# Antibody Fv designs against a Methylobacterium FecR domain-containing protein

Target, a FecR domain-containing protein (possibly a single domain of it): MVAALATLAPERQTGAPTPLRIAVGPAWTAVSLAPVRAAPQLHVSGDGAFSLRIDGTRVVRVAPDEGITVGTSYLRSLELRATRPTIVTLAPQRD

Starting Fv, numbered sequentially along each chain: VH: QVQLVQSGAEVKKPGASVKVSCKAFGYTFTDHEIHWVRQAPGQGLEWVGWIDPKSGATNYAQKFQGRVTMTRDTSISTAYMELSRLRSDDTAVYYCARFSDDKEALDIWGQGTMVTVSS VL: DIQMTQSPSSVSASVGDRVTIACRASESITKSLNWYQQRPGKAPQLLIYAASTLASGVPSRFSGSGSGTDFTLTINSLQPEDFATYYCQQSYYEPFTFGGGTKLEIK

Predicted structure:
Amino acid sequence: MVAALATLAPERQTGAPTPLRIAVGPAWTAVSLAPVRAAPQLHVSGDGAFSLRIDGTRVVRVAPDEGITVGTSYLRSLELRATRPTIVTLAPQRD
Amino acid sequence: QVQLVQSGAEVKKPGASVKVSCKAFGYTFTDHEIHWVRQAPGQGLEWVGWIDPKSGATNYAQKFQGRVTMTRDTSISTAYMELSRLRSDDTAVYYCARFSDDKEALDIWGQGTMVTVSS
Amino acid sequence: DIQMTQSPSSVSASVGDRVTIACRASESITKSLNWYQQRPGKAPQLLIYAASTLASGVPSRFSGSGSGTDFTLTINSLQPEDFATYYCQQSYYEPFTFGGGTKLEIK
Repeated sequence: MVAALATLAPERQTGAPTPLRIAVGPAWTAVSLAPVRAAPQLHVSGDGAFSLRIDGTRVVRVAPDEGITVGTSYLRSLELRATRPTIVTLAPQRD
Repeated sequence: QVQLVQSGAEVKKPGASVKVSCKAFGYTFTDHEIHWVRQAPGQGLEWVGWIDPKSGATNYAQKFQGRVTMTRDTSISTAYMELSRLRSDDTAVYYCARFSDDKEALDIWGQGTMVTVSS
Repeated sequence: DIQMTQSPSSVSASVGDRVTIACRASESITKSLNWYQQRPGKAPQLLIYAASTLASGVPSRFSGSGSGTDFTLTINSLQPEDFATYYCQQSYYEPFTFGGGTKLEIK
């Protein structure tokens, strides 16, 4: 099953930002940036290997047991892709 | 048992195009990217790009953008790389290789296809 | 693009010797560094991935270490089949890039 659907499960923010979970498949999936700009940093991790494309140009490969932290202040676009169905979690970070 | 088998050697004139095939055996073809890497005689390895056989998505090294096209036919588990407007410095062995997501590495390589470009 | 600088470009050694090959990345690539072995006339073969993990079937005399920008491949007791060219390769940023290679020759 190849799923390119972005799945957002935020709840109303009453205290702390809720991580976003996105289903990622082999086609590039754009991330809505409004929810992730709540904090200066975004920690991005997955339950499998995935790729990020930052600002349409820089492609980073993230291994299954790793994550990456991306600054949000000047982020123009963020896209996600994985060869196998992968759930990617985007967690806003205060520092 | 897992292997990639490439098409045979090619001799081309400058300005022509070449299309190299890479057939996969022993694994689910659509589960892994196919990367292409070339090696000029007596030289090192140079990454050309990849194709995702499931989606058809590609990414090419900037040096080859506009001259390389990667395609696949999932019904026969075969990937292709076409390089156009050939020059003498495109003379190389062209390898296809399977990319393993969990290793983040090229874990199975084809035998290579020699492409010679000469006047 | 990430430049991979590999040294030495060649080394002469005898069976039984210990050999160390260095690879340096122009930016941090975390542990996303692979080593390949290429025997004359053959395709490369994966030797080490994730800087230090041996690929299946690779003898324990091979080892890899490093993280960030500086990486090392070590062969502890050379065997006749180890005389080959060795390439490092980063798989953290696209385009993937290779070191220039180290040719290991019999003395």

All structures and binding effects here are model predictions, not experimental findings.

## Heavy E33, light E94 and the target's arginines

The predicted effect of heavy E33T + light S91D + light Y93I on binding is strongly detrimental. In the starting design, which stays the template, heavy E33 forms salt bridges with target R61 and R81 and hydrogen-bonds to T83. Light S91 grazes target R61, and light Y93 rests on target R58 and V60. The variant cannot be placed reliably, and the three swaps cannot be judged separately.

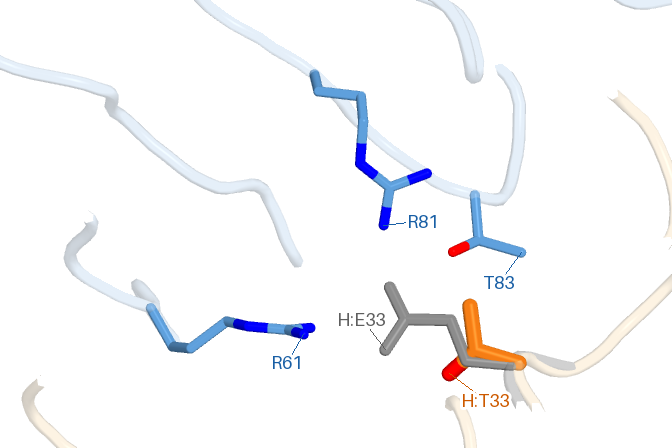
Heavy E33T overlaid on the template's pose, with the old side chain gray, the new one orange and target R61, R81 and T83 blue. These views use one predicted model apiece and draw its polar contacts as dashes; the text goes by what most predictions agree on, which may be fewer bonds.

Consider heavy D31I + heavy E104A + light E94P. Relative to the template, predicted affinity is sharply lowered, and no dependable complex emerges. Before the swaps, heavy D31 skims target T83 and R84, heavy E104 lies against target A63, and light E94 pairs with target R61 while hydrogen-bonding to V59, backbone to backbone. Proline has neither a charge nor a backbone NH, so it may contribute to the loss.

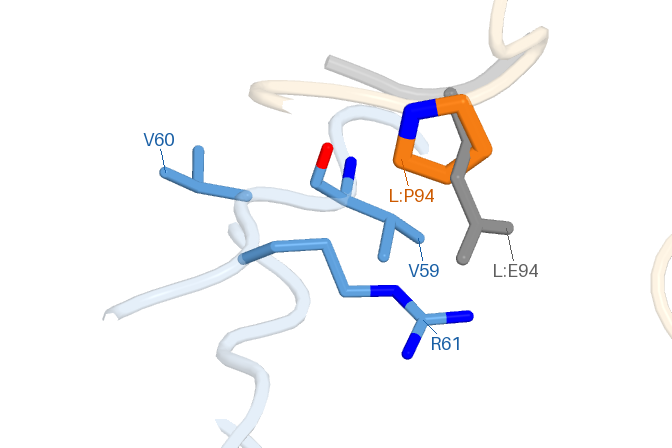
Light E94P overlaid on the template's pose, with target V59, V60 and R61.

Introduce heavy E33V alone and what you get is a steep decline in predicted binding. The model finds no convincing placement for this design. Valine cannot form the glutamate's salt bridges to target R61 and R81, which suggests that an acid between these arginines anchors the interface.

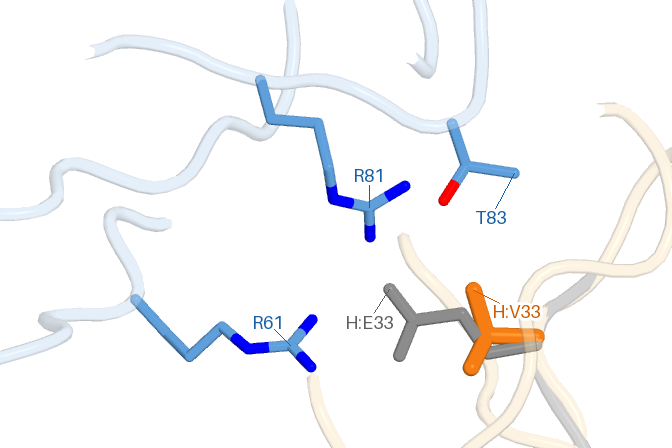
Heavy E33V overlaid on the template's pose, with target R61, R81 and T83.

After heavy E33R + heavy S55L + light S91W, the binder is expected to bind far more loosely. With no reliable structure, the reasons are inferred: heavy R33 would face two target arginines, leucine lacks the hydroxyl of heavy S55, which hydrogen-bonds to the target P26 backbone, and light W91 adds bulk near target R61. The template is unchanged.

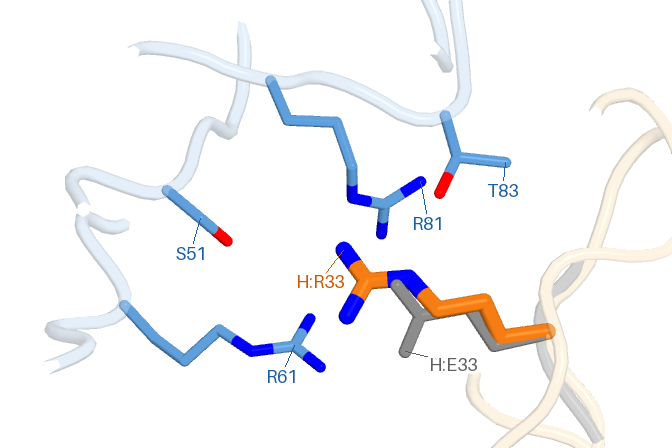
Heavy E33R overlaid on the template's pose, with target S51, R61, R81 and T83.

## CDR-L3 along the target strand

Predicted binding after light Y92R is far better than that of the template. Like the tyrosine, the arginine lies against target V60 and shares a backbone hydrogen bond with target R61. It adds another hydrogen bond to that backbone and a salt bridge with target E66, an acid in an otherwise arginine-rich site. These additions probably explain the gain, and this design becomes the template.

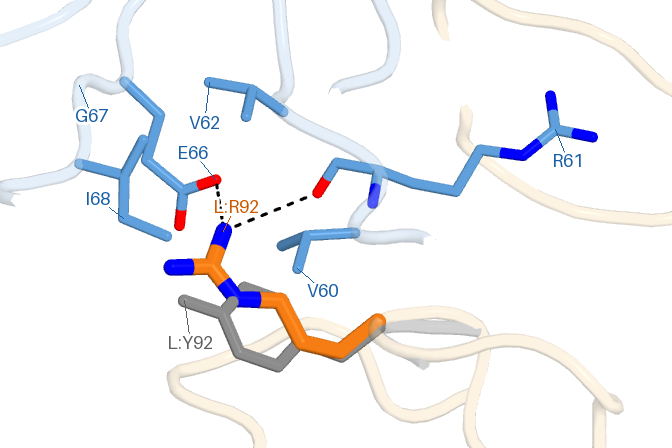
Light Y92R, with target V60, R61, V62, E66, G67 and I68.

The computed effect of light Y93F is neutral. Either ring sits on target R58 and V60, so the hydroxyl seems dispensable. Heavy E33 loses its hydrogen bond to target T83 at no evident cost. The template keeps its tyrosine.

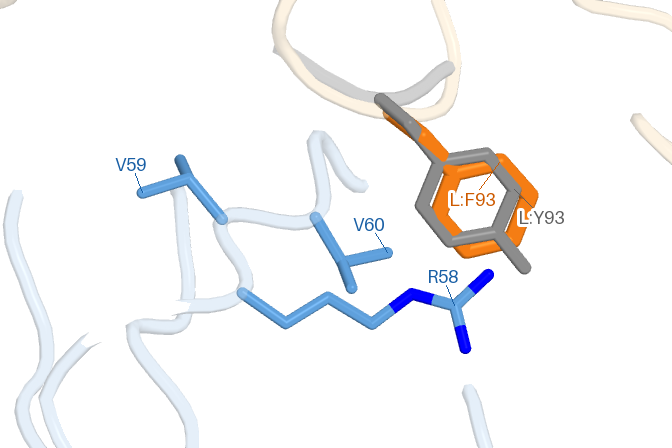
Light Y93F, with target R58, V59 and V60.

## Heavy-chain aspartates near target T83 and R84

Consider heavy D101K: predicted affinity is lowered, and the swap is dropped. The aspartate rests on target A49, whereas the lysine lies against target R84, and the hydrogen bond from heavy E33 to target T83 disappears. Bringing two positive side chains together is a plausible cause.

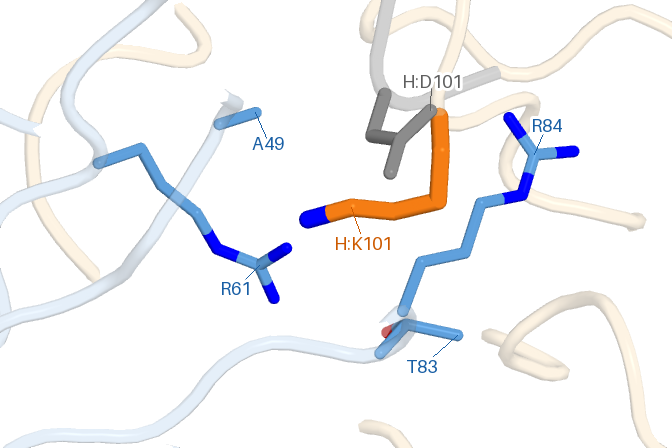
Heavy D101K, with target A49, R61, T83 and R84.

Introduce heavy D31S and the model shows no shift in binding. Aspartate and serine both only brush target T83, so this position appears to contribute little. The template retains heavy D31.

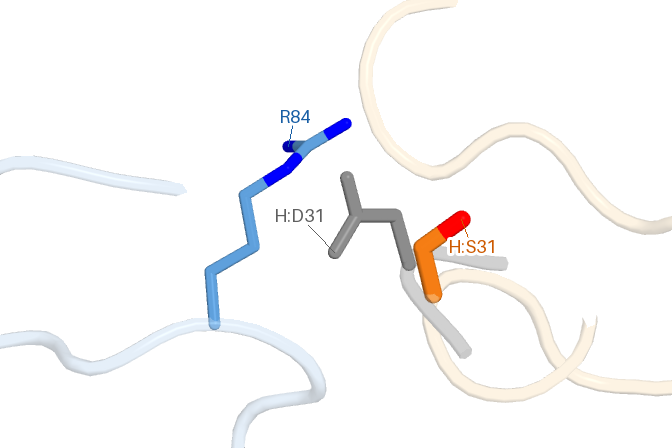
Heavy D31S, with target R84.

## Both chains around target R61

After light R92V, the binder is predicted to bind much more loosely. Valine preserves the backbone pairing with target R61 but gives up the additional hydrogen bond, the contact with target V60 and the salt bridge to target E66. A short, uncharged side chain apparently cannot reach these partners, and light R92 stays.

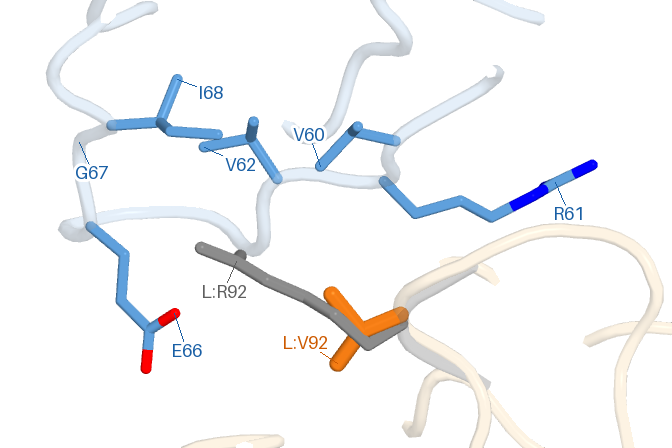
Light R92V, with target V60, R61, V62, E66, G67 and I68.

Modelled binding after heavy T58K + heavy E104D + light E94D is on par with that of the template, which is retained. Light D94 keeps the salt bridge to target R61 and the backbone bond to V59, so a shorter acid seems adequate. Heavy K58 now grazes target R53, while heavy D104 leaves target A63 and just reaches R61. Elsewhere, heavy W50 and S55 pick up target W28 and A27, respectively, and heavy D101 replaces heavy E33 in bonding to target T83.

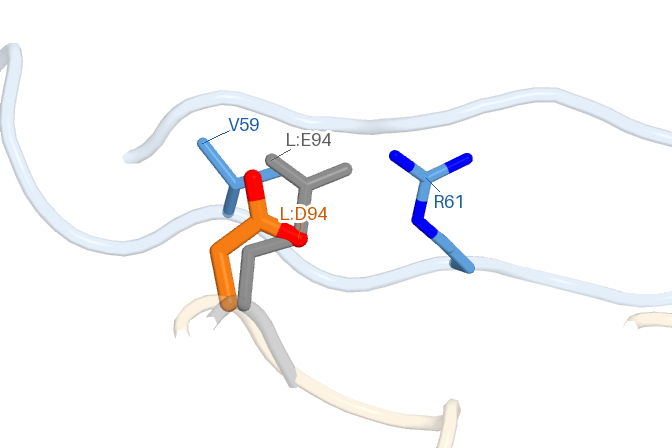
Light E94D, with target V59 and R61.

The predicted effect of heavy E33R + heavy S55T + light R92N is severely detrimental, leaving no trustworthy complex. The design reverses the charge facing target R61 and R81 and removes the one paired with target E66. Either could account for the result, so little can be said about heavy T55 beside target P26.

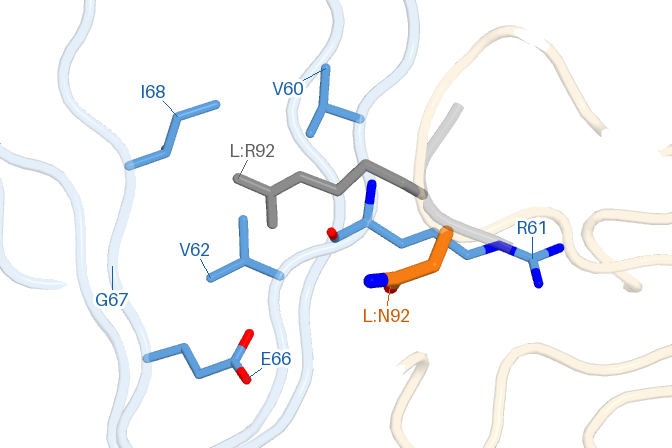
Light R92N, with target V60, R61, V62, E66, G67 and I68.

Consider light S91K. Relative to the template, computed affinity is lowered. Like serine, the lysine makes only marginal contact with target R61, but heavy F99 comes away from that arginine and heavy D101 from target A49. The longer, positive side chain may disturb CDR-H3, and it is not kept.

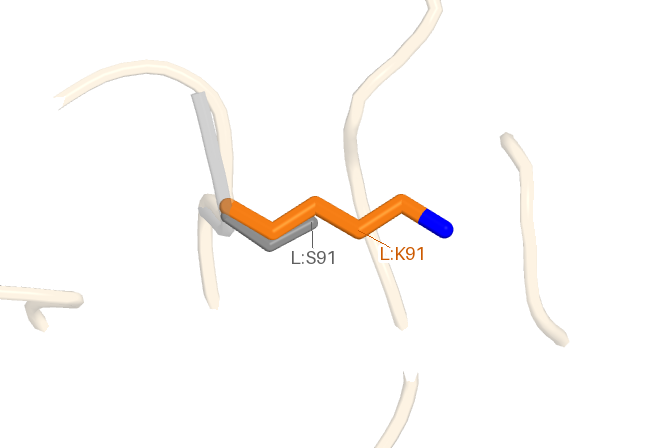
Light S91K, with no target residue near enough to draw.

Introduce heavy A57D + light R92Q + light E94Y and the prediction is a large decline in binding, with no settled placement. Heavy A57 scarcely meets target P26 in the template, whereas light R92 and E94 form salt bridges with target E66 and R61. Losing both charge pairs is the likelier explanation, though the swaps are not separated here. None is carried forward.

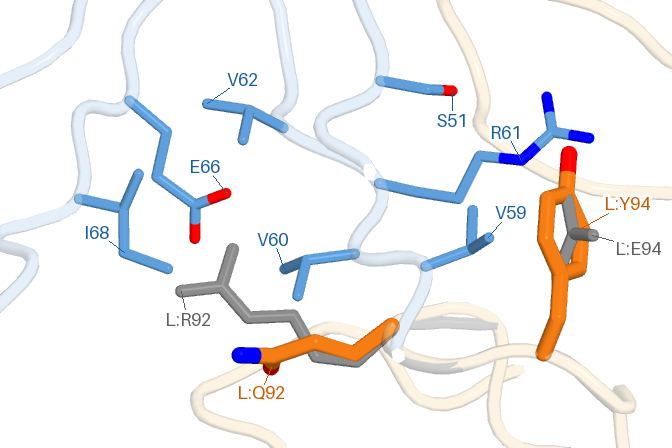
Light R92Q + light E94Y overlaid on the template's pose, with target S51, V59, V60, R61, V62, E66 and I68.

## CDR-H3 beside target A63

After heavy E104Q, the binder is expected to bind tighter, and this design becomes the template. Glutamate and glutamine both rest against target A63, so the contacts do not explain the gain. One possibility is that a neutral amide is easier to shield from water than an acid with no salt bridge to the target.

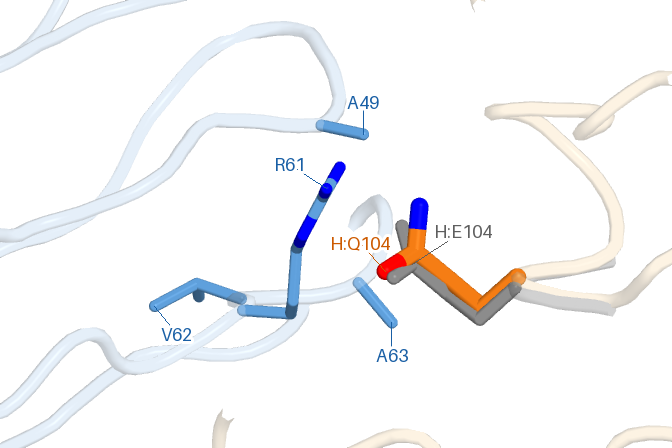
Heavy E104Q, with target A49, R61, V62 and A63.

## Heavy position 50 and the light-chain loops

Predicted binding after heavy W50Y + light E27D + light T30R is level with that of the template. Heavy Y50 hydrogen-bonds to target R81, which the tryptophan simply leans on, and light R30 turns a faint contact with target E66 into a salt bridge. However, light D27 loses the salt bridge to target R58, and heavy E33 its bond to target T83. Gains and losses may cancel, and the template stands.

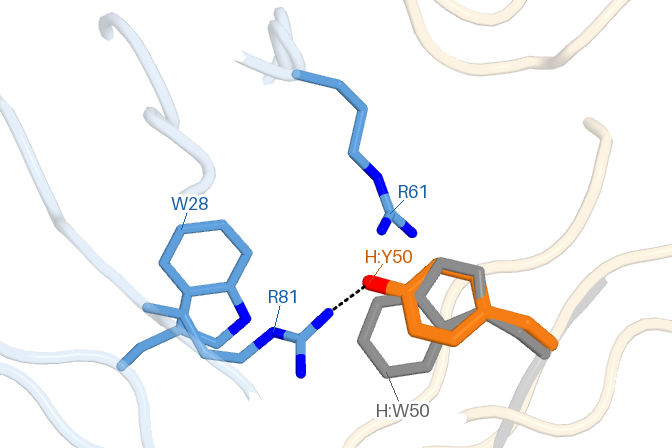
Heavy W50Y, with target W28, R61 and R81.

The modelled effect of heavy W50P + heavy S100D + light I29V is favorable, and all three swaps enter the template. Proline gives up the tryptophan's contact with target R81 and only skims R61. The other two positions have no consistent target contact before or after.

Nearby, heavy D52 and K54 gain hydrogen bonds to target T83, and light R92 trades its extra bond to the target R61 backbone for one to the G67 backbone. Heavy F99 loses contact with target R61. The benefit may come from the loops settling differently, and no single swap can be credited.

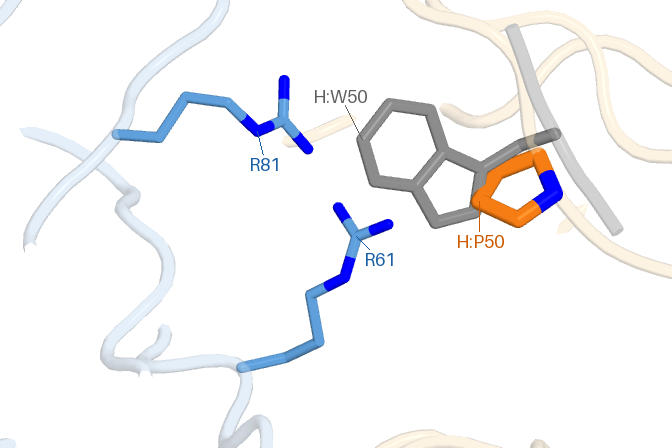
Heavy W50P, with target R61 and R81.

Consider light E94F: predicted affinity falls below that of the template, and the glutamate stays. Phenylalanine maintains the backbone bond to target V59 and lies against V59 and R61, but forms no salt bridge. Even with a new contact between heavy D52 and target R81, packing seems an incomplete substitute for the charge pair.

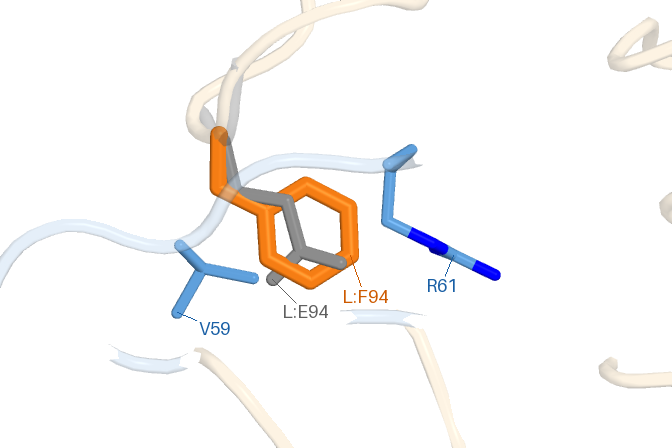
Light E94F, with target V59 and R61.

## The whole interface

The best design carries heavy W50P + heavy S100D + heavy E104Q + light I29V + light Y92R. It is predicted to bind far better than the start, through a confidently modelled interface.

Final Fv: VH: QVQLVQSGAEVKKPGASVKVSCKAFGYTFTDHEIHWVRQAPGQGLEWVGPIDPKSGATNYAQKFQGRVTMTRDTSISTAYMELSRLRSDDTAVYYCARFDDDKQALDIWGQGTMVTVSS VL: DIQMTQSPSSVSASVGDRVTIACRASESVTKSLNWYQQRPGKAPQLLIYAASTLASGVPSRFSGSGSGTDFTLTINSLQPEDFATYYCQQSRYEPFTFGGGTKLEIK

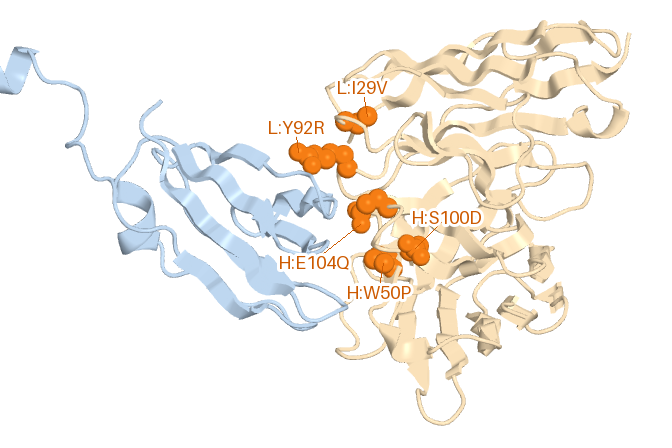
The final complex, with the target pale blue, the binder pale orange and side chains that differ from the start as orange spheres.

The predictions favor acids facing the target's arginines. Heavy E33 bridges target R61 and R81, and every design that replaces it fares far worse. Light position 94 also favors an acid for target R61, with aspartate tolerated in one combination. Heavy D52, heavy D102 and light E27 pair with target R81, R84 and R58, respectively, although none is tested alone.

Along the target strand, the predictions favor arginine at light 92 to reach target E66, with backbone hydrogen bonds from light 92 and 94 to target R61 and V59. Tyrosine and phenylalanine serve about equally at light 93. Heavy 104 does better with glutamine than glutamate beside target A63, and heavy 50 need not be aromatic, at least alongside the accompanying swaps.

The predictions argue against removing the charge at heavy 33, light 92 or light 94, and against lysine at heavy 101 or light 91, close to the target's own positive side chains.